Client: My target is a DUF7455 domain-containing protein from unclassified Caudoviricetes, possibly just one domain of it.

Target sequence: MEPVVAEPEVEATEERPLSNRLNHSDRCDACGAQAFVWATMPNAKEGLRYCSHHFNKYEAKLREYAIDIVDERYKINLKASASSPD

Starting nanobody: QVQLVESGGGLVQAGGSLRLSCAASGFTFSRNNMYWYRQAPGKEREWVAAILVFPNAEEYADSVKGRFTISRDNAKNTVYLQMNSLKPEDTAVYYCYVRYSGNYWGQGTQVTVSA

Structure prediction before any mutation:
């Protein structure tokens, strides 16, 4: 029997599990790079997606106008080598 | 039905200029981001420029910054790409693109830059 400890694989600390709605196919709507932020906008049929660079650049405006922001930039700091070509 | 029709391509000498146009219909043009992509023979399609409705901004690939300018005319439902200081490596089919309840591409316009 494998003595795999049933500890959380990802530290979903406290009561706020990390979002995992974006994948490698989600592209920044400003430049086409991989997106890590999803913004829901009024009157948009589809959400807008941003890479970390363009989300950082536009953050003040996005937080003012978006209905919701799903921020998955924590994924950039992870050792998820399958998601990053070198 | 979404339609995108590019025009303005052609043959030009290195250092020259061209202005591409993309006439759009079938969606609310003024509320949607518009994009230019290009594809050289044997290469994958690459992003060139975007004009964003929100936040009202223009973005460019590093390879074209300072040489290309994207603009739009909402009264004419048209997006433009002004291409200056053209280089042979700019030779490609240029595509207009919109993400509007799906991915829509124009048929493309050929740009050929001779040395």
């Amino acid at each position: 029997m494998e003595p795999v400890v049933a500890e959380p694989e990802v530290e979903a600390t406290e009561e706020r599990p990390l979002s995992n709605r974006l994948n490698h196919s989600d592209r920044c709507d400003a430049c086409g790079a991989q997106a890590f932020v999803w913004a829901t906008m009024p009157n948009a049929k589809e959400g807008l997606r941003y890479c970390s660079h363009h989300f950082n650049k536009y953050e003040a405006k996005l937080r003012e106008y978006a209905i919701d922001i799903v921020d998955e930039r924590y994924k950039i700091n992870l050792k998820a080598s399958a998601s990053s070509p070198d | 039905q979404v339609q995108l029709v590019e025009s303005g391509g052609g043959l030009v000498q290195a250092g020259g200029s061209l202005r591409l146009s993309c006439a759009a219909s079938g969606f609310t043009f003024s509320r949607n981001n518009m994009y230019w992509y290009r594809q050289a023979p044997g290469k994958e399609r690459e992003w060139v420029a975007a004009i964003l409705v929100f936040p009202n901004a223009e973005e460019y690939a590093d390879s074209v910054k300072g040489r290309f300018t994207i603009s739009r005319d909402n009264a004419k439902n048209t997006v433009y790409l002004q291409m200056n200081s053209l280089k042979p490596e700019d030779t490609a089919v240029y595509y207009c693109y919109v993400r509007y309840s799906g991915n829509y591409w124009g048929q493309g316009t050929q740009v050929t830059v001779s040395a």

Where is the site?

Consultant: It spans the target's Arg27–Gly32 loop, the loop and strands from Trp38 to Tyr50, and a helical face from His54 to Tyr65. Numbering is sequential along each chain, not an antibody scheme. All structures and outcomes here are computed, and none is measured.

Client: What does N33Y+A57D+Y100F+G102L do? The binder's Ala57 rests on target Tyr58, while the other three only graze the target.

Consultant: It comes out behind the start in the prediction, with no reliable pose. No single replacement can be blamed.

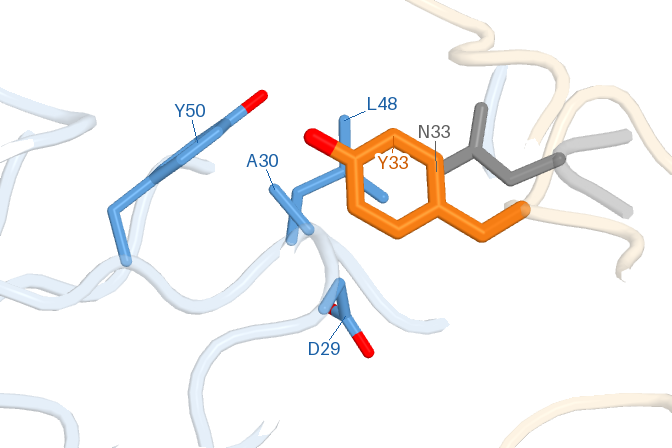
N33Y near target Asp29, Ala30, Leu48 and Tyr50, with the old side chain gray, the new orange and the target blue. Only one of the repeated predictions is pictured each time, with dashes for its possible hydrogen bonds; the text goes by what most predictions agree on, which may be fewer bonds.

Client: And P55R? That CDR2 proline lies against target Tyr58.

Consultant: It is predicted to destabilize the complex, leaving the pose uncertain. Arginine may be too long, or unwelcome near the target's Lys57 and Lys61.

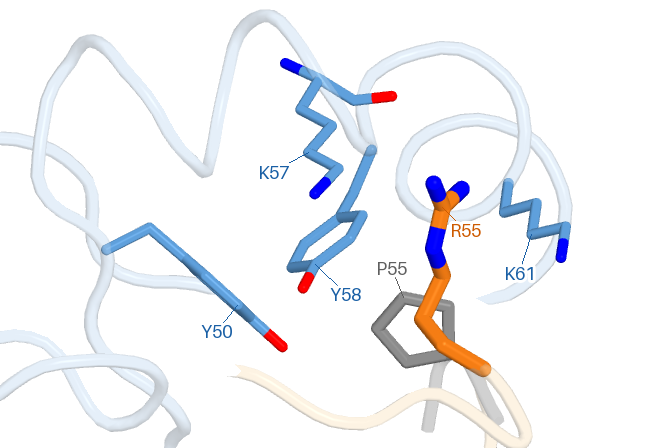
P55R laid onto the earlier pose, near target Tyr50, Lys57, Tyr58 and Lys61.

Client: What about R31L+R99H? Binder Arg31 has no steady contact. Arg99 forms salt bridges with target Asp29 and Glu46, hydrogen-bonds to Gly47's backbone and lies against the like-charged Arg49.

Consultant: The pair is a predicted loss, without a dependable pose. Giving up the salt bridges might matter in this setting, but the replacements aren't separated.

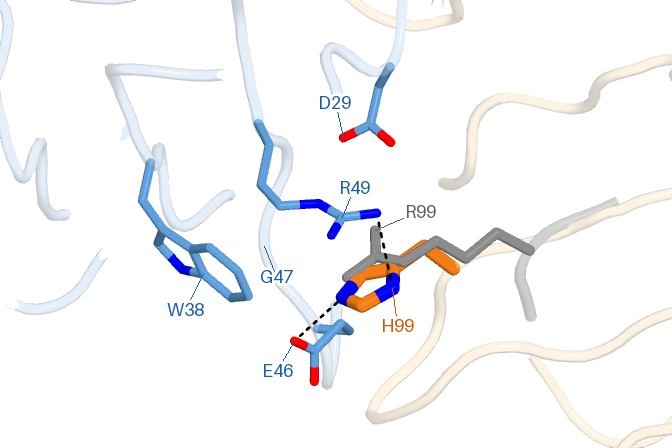
R99H near target Asp29, Trp38, Glu46, Gly47 and Arg49.

Client: Take F54L+R99N+Y100V+S101G. Besides Arg99 and Tyr100, it changes Phe54, which touches target Met41, Lys61, Leu62 and Tyr65, and Ser101, whose backbone bonds to target Glu46.

Consultant: It is expected to reduce affinity, and no clear pose emerges. Shrinking several contact residues together plausibly removes too much surface.

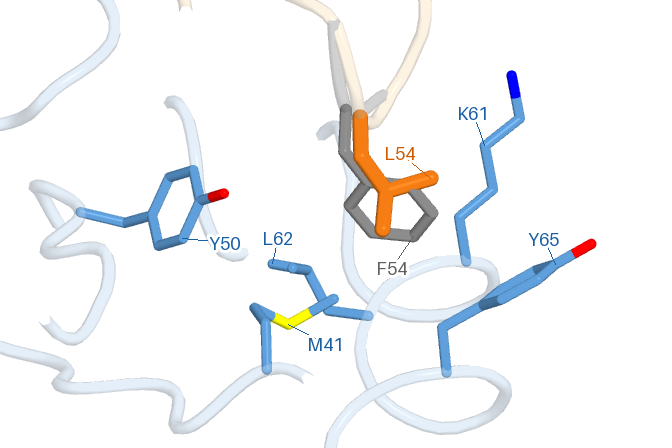
F54L laid onto the earlier pose, near target Met41, Tyr50, Lys61, Leu62 and Tyr65.

Client: How does Y35K fare? The tyrosine lies against target Asp29 and hydrogen-bonds to its backbone.

Consultant: It is predicted to stabilize the complex and becomes the best design so far. Lys35 still touches Asp29 and bonds to the backbone of target Cys28 and Cys31. Binder Trp47 gains contact with target Gly32, and binder Ala50 with target Ala30. A slimmer side chain may let this loop settle closer.

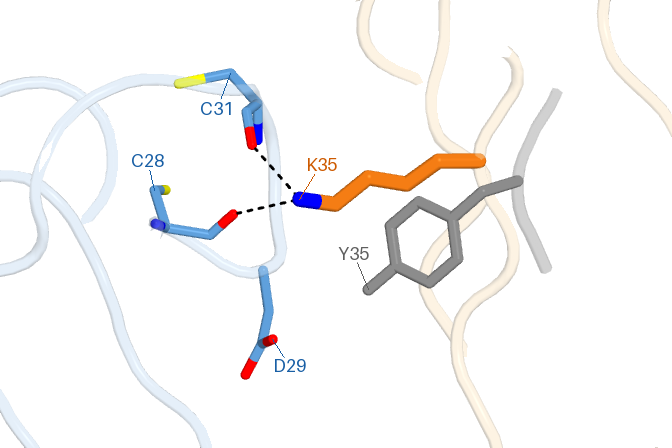
Y35K near target Cys28, Asp29 and Cys31.

Client: From there, what does K35A+A50I+P55F+S101G do? The old residues touch the target's Cys28–Cys31 loop, Ala30, Tyr58 and Glu46, respectively.

Consultant: That is a large predicted loss, with no trustworthy pose. Lost lysine bonds or crowding by the larger side chains could each contribute.

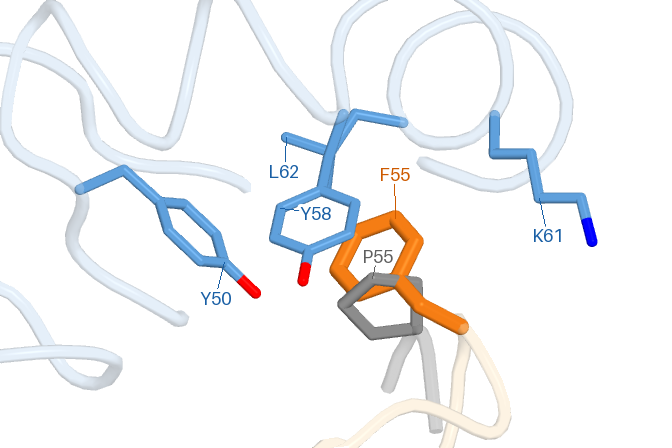
P55F near target Tyr50, Tyr58, Lys61 and Leu62.

Client: And P55G+S101T, at the positions meeting target Tyr58 and Glu46?

Consultant: It comes out far behind in the prediction, its placement unresolved. Glycine offers Tyr58 no side chain and may loosen CDR2, though threonine could share the blame.

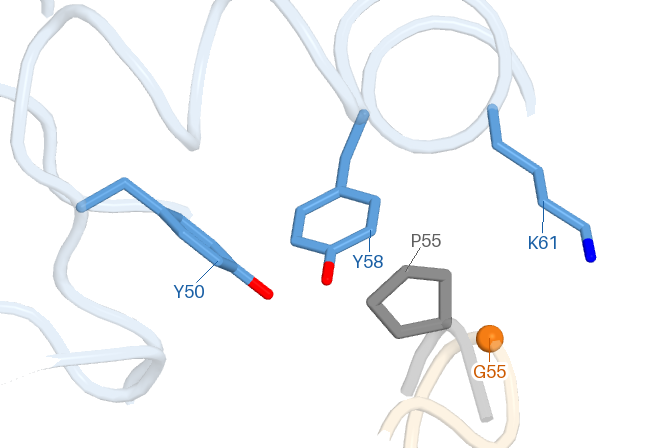
P55G near target Tyr50, Tyr58 and Lys61.

Client: What about P55V+R99H, replacing the proline on target Tyr58 and the arginine bridging Asp29 and Glu46?

Consultant: This pair is expected to enhance affinity greatly, and it is now the best design so far. Val55 touches target Tyr58, Lys61 and Leu62, while binder Phe54 gives up the latter two and a backbone bond to Tyr50. His99 lies against Arg49 without the salt bridges, and binder Asn33 and Leu52 pick up Asp29.

Valine may fit the helix better, and histidine may ease repulsion from Arg49. Neither earns sole credit, and R99H also appeared in a losing pair, so context seems to matter.

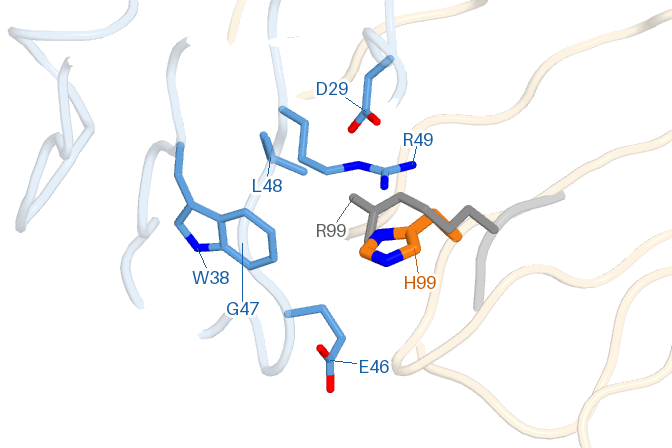
R99H near target Asp29, Trp38, Glu46, Gly47, Leu48 and Arg49.

Client: Consider R31L+K35I+F54Y+Y100E. Here Arg31 touches target Asn43, Lys35 holds the Cys28–Cys31 loop, Phe54 meets Met41, Leu48 and Tyr65, and Tyr100 touches Glu46.

Consultant: It is a predicted gain, and all four carry forward into the best design so far. Leu31 and Tyr54 keep the same partners. Ile35 still touches Asp29 but loses lysine's bonds, so those appear dispensable. Glu100 meets target Lys45, a plausible charge match, though without a salt bridge.

Binder Trp47 now bonds to Asp29's backbone and Val53 reaches Leu48, while binder Ala50 and Glu59 shed some contacts. The credit can't be divided.

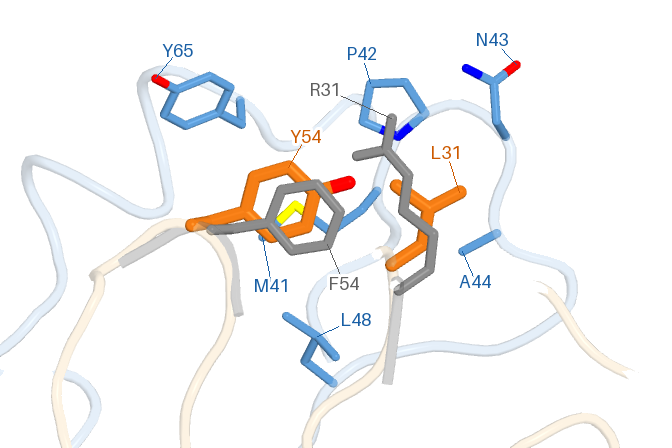
F54Y and R31L near target Met41, Pro42, Asn43, Ala44, Leu48 and Tyr65.

Client: What does Y54M do? The ring sits against target Met41, Leu48 and Tyr65.

Consultant: Affinity is expected to fall. Methionine keeps only Met41, suggesting that a broad ring spans this hydrophobic patch better than a flexible chain.

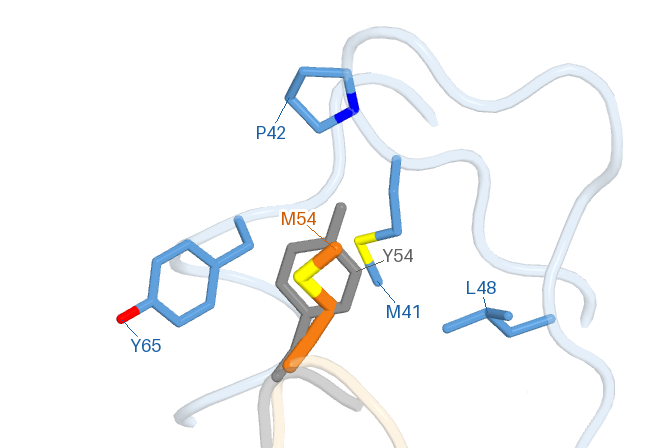
Y54M near target Met41, Pro42, Leu48 and Tyr65.

Client: And N33I+E59F? Asn33 hydrogen-bonds to target Asp29. Glu59 touches target Ala30 and His54, forms a salt bridge with Lys57 and bonds to Tyr58.

Consultant: The complex is predicted to be strongly destabilized, with no convincing pose. Neither new side chain can make those polar bonds, which probably explains it.

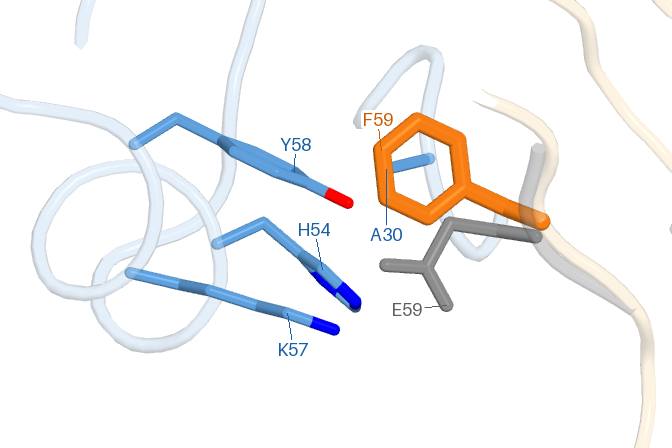
E59F laid onto the earlier pose, near target Ala30, His54, Lys57 and Tyr58.

Client: How about V55Q+H99T? Val55 meets target Tyr58, Lys61 and Leu62. His99 now touches Trp38, Glu46 and Arg49 and bonds to Gly47's backbone.

Consultant: The prediction puts it far behind. Gln55 gains a bond to target Tyr50 but drops Lys61, Thr99 touches only Asp29, and binder Val53 loses Leu48. The new bond apparently can't repay the lost packing.

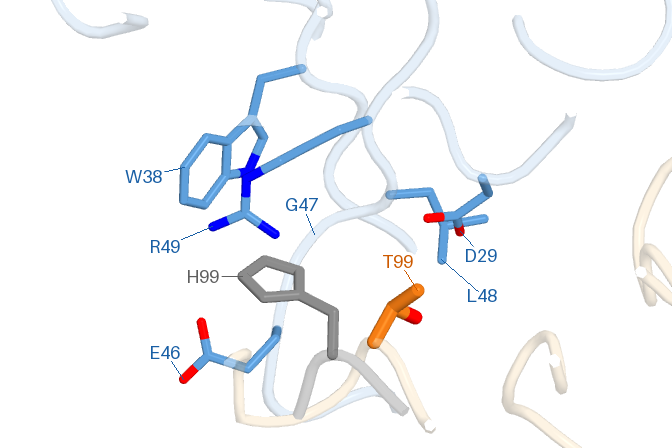
H99T near target Asp29, Trp38, Glu46, Gly47, Leu48 and Arg49.

Client: What happens with I35L+L52S+S101M+G102Y? Ile35 touches target Asp29, Leu52 spans Asp29, Ala30 and Tyr58, and the other two skim Glu46.

Consultant: A large loss is predicted, and the pose is unreliable. Serine may leave a gap between the target's loop and helix, but it isn't tested alone.

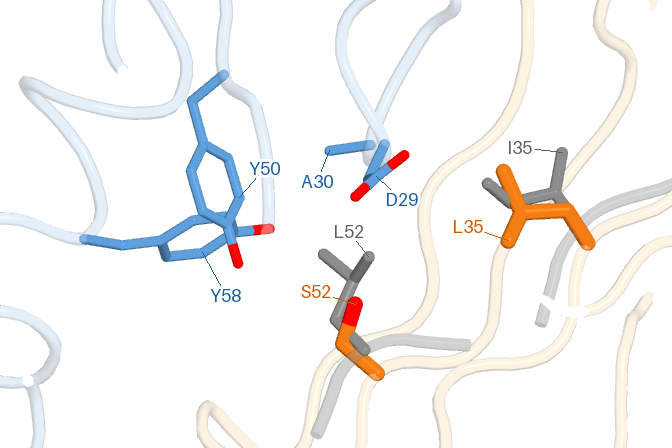
L52S and I35L near target Asp29, Ala30, Tyr50 and Tyr58.

Client: And L52F+A57P+E59Y+Y97G? The first three old residues all meet target Tyr58, and Tyr97 hydrogen-bonds to target Arg49.

Consultant: It is expected to reduce affinity sharply, with no credible pose. Crowding around Tyr58, a distorted backbone and lost polar bonds are all possible causes.

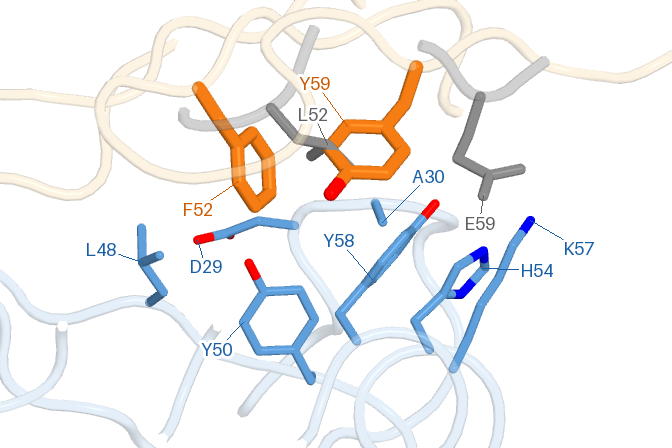
L52F and E59Y near target Asp29, Ala30, Leu48, Tyr50, His54, Lys57 and Tyr58.

Client: What about A57Y+S101E? Ala57 rests on target Tyr58, and Ser101 brushes Lys45 and Glu46.

Consultant: Predicted affinity is about level, so neither is kept. Binder Tyr57 touches target Lys57 and Tyr58, while Glu101 meets Lys45 and makes a backbone bond to Glu46. Binder Glu59 loses His54, perhaps offsetting these additions.

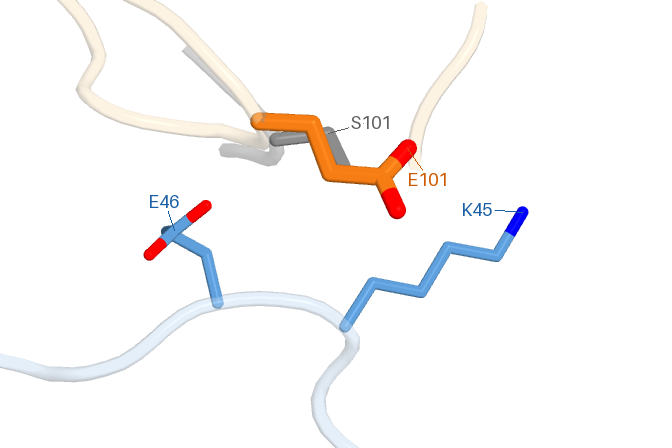
S101E near target Lys45 and Glu46.

Client: And A57I alone, at that same contact with target Tyr58?

Consultant: It comes out roughly even in the prediction and isn't adopted. Isoleucine still touches only Tyr58, and binder Glu59 again loses His54. Extra bulk seems to buy nothing here.

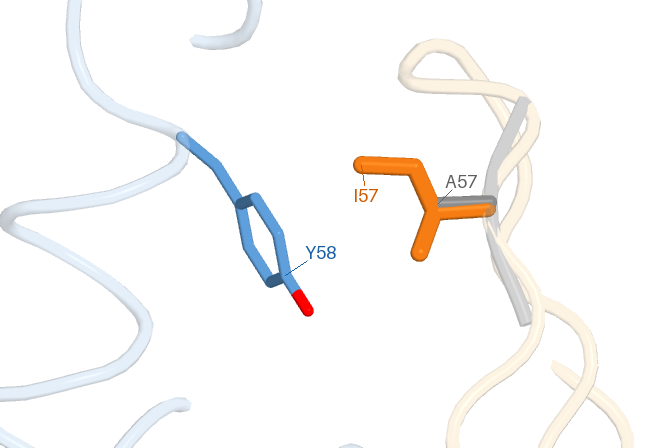
A57I beside target Tyr58.

Client: What does L52Q+S101R do? Leu52 lies against target Asp29, Ala30 and Tyr58, and Ser101 is just within reach of Lys45 and Glu46.

Consultant: Little change is predicted, so the best design so far stands. Gln52 bonds to target Tyr50 and Tyr58 but leaves Asp29 and Ala30, and Arg101 touches Lys45. Binder Tyr54 gains a bond to Pro42's backbone, but it and Val53 lose Leu48, and Glu59 loses His54. New hydrogen bonds may simply balance lost packing.

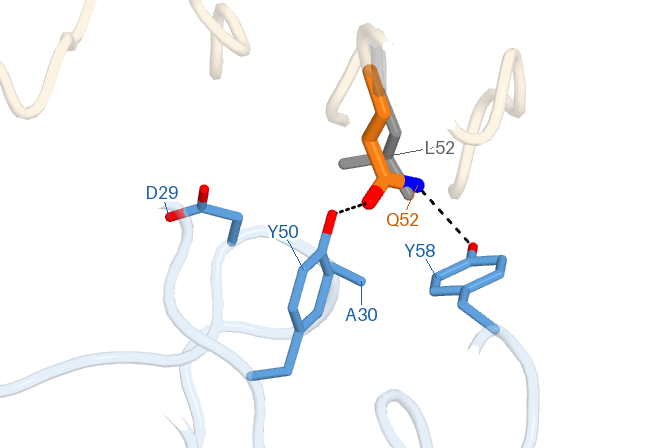
L52Q near target Asp29, Ala30, Tyr50 and Tyr58.

Client: Which design is best overall?

Consultant: The one carrying R31L+Y35I+F54Y+P55V+R99H+Y100E. It comes out far ahead of the start in the prediction, with a confidently modelled interface.

Final sequence: QVQLVESGGGLVQAGGSLRLSCAASGFTFSLNNMIWYRQAPGKEREWVAAILVYVNAEEYADSVKGRFTISRDNAKNTVYLQMNSLKPEDTAVYYCYVHESGNYWGQGTQVTVSA

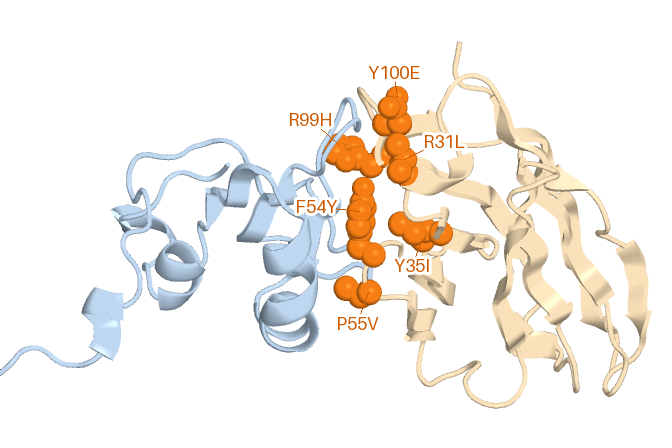
The whole final complex, target pale blue and binder pale orange, with side chains that differ from the start as orange spheres.

Client: So what does this target want from a binder?

Consultant: The predictions favor an aromatic ring at binder position 54 for target Met41, Leu48 and Tyr65, and compact valine at 55 against the helix. They favor histidine at 99 beside target Arg49, although it and valine were adopted together. Around the target's Asp29 loop, they favor Asn33, Trp47 and lysine or isoleucine over tyrosine at 35. Leu52 links that loop to target Tyr58, while Glu59 and Tyr97 supply polar partners for target Lys57 and Arg49.

Binder positions 57 and 101 tolerate some variety without predicted gain. Avoid arginine at 55, methionine at 54 and, less certainly, combinations that strip the polar bonds at 33 and 59 or shrink 52 or 99.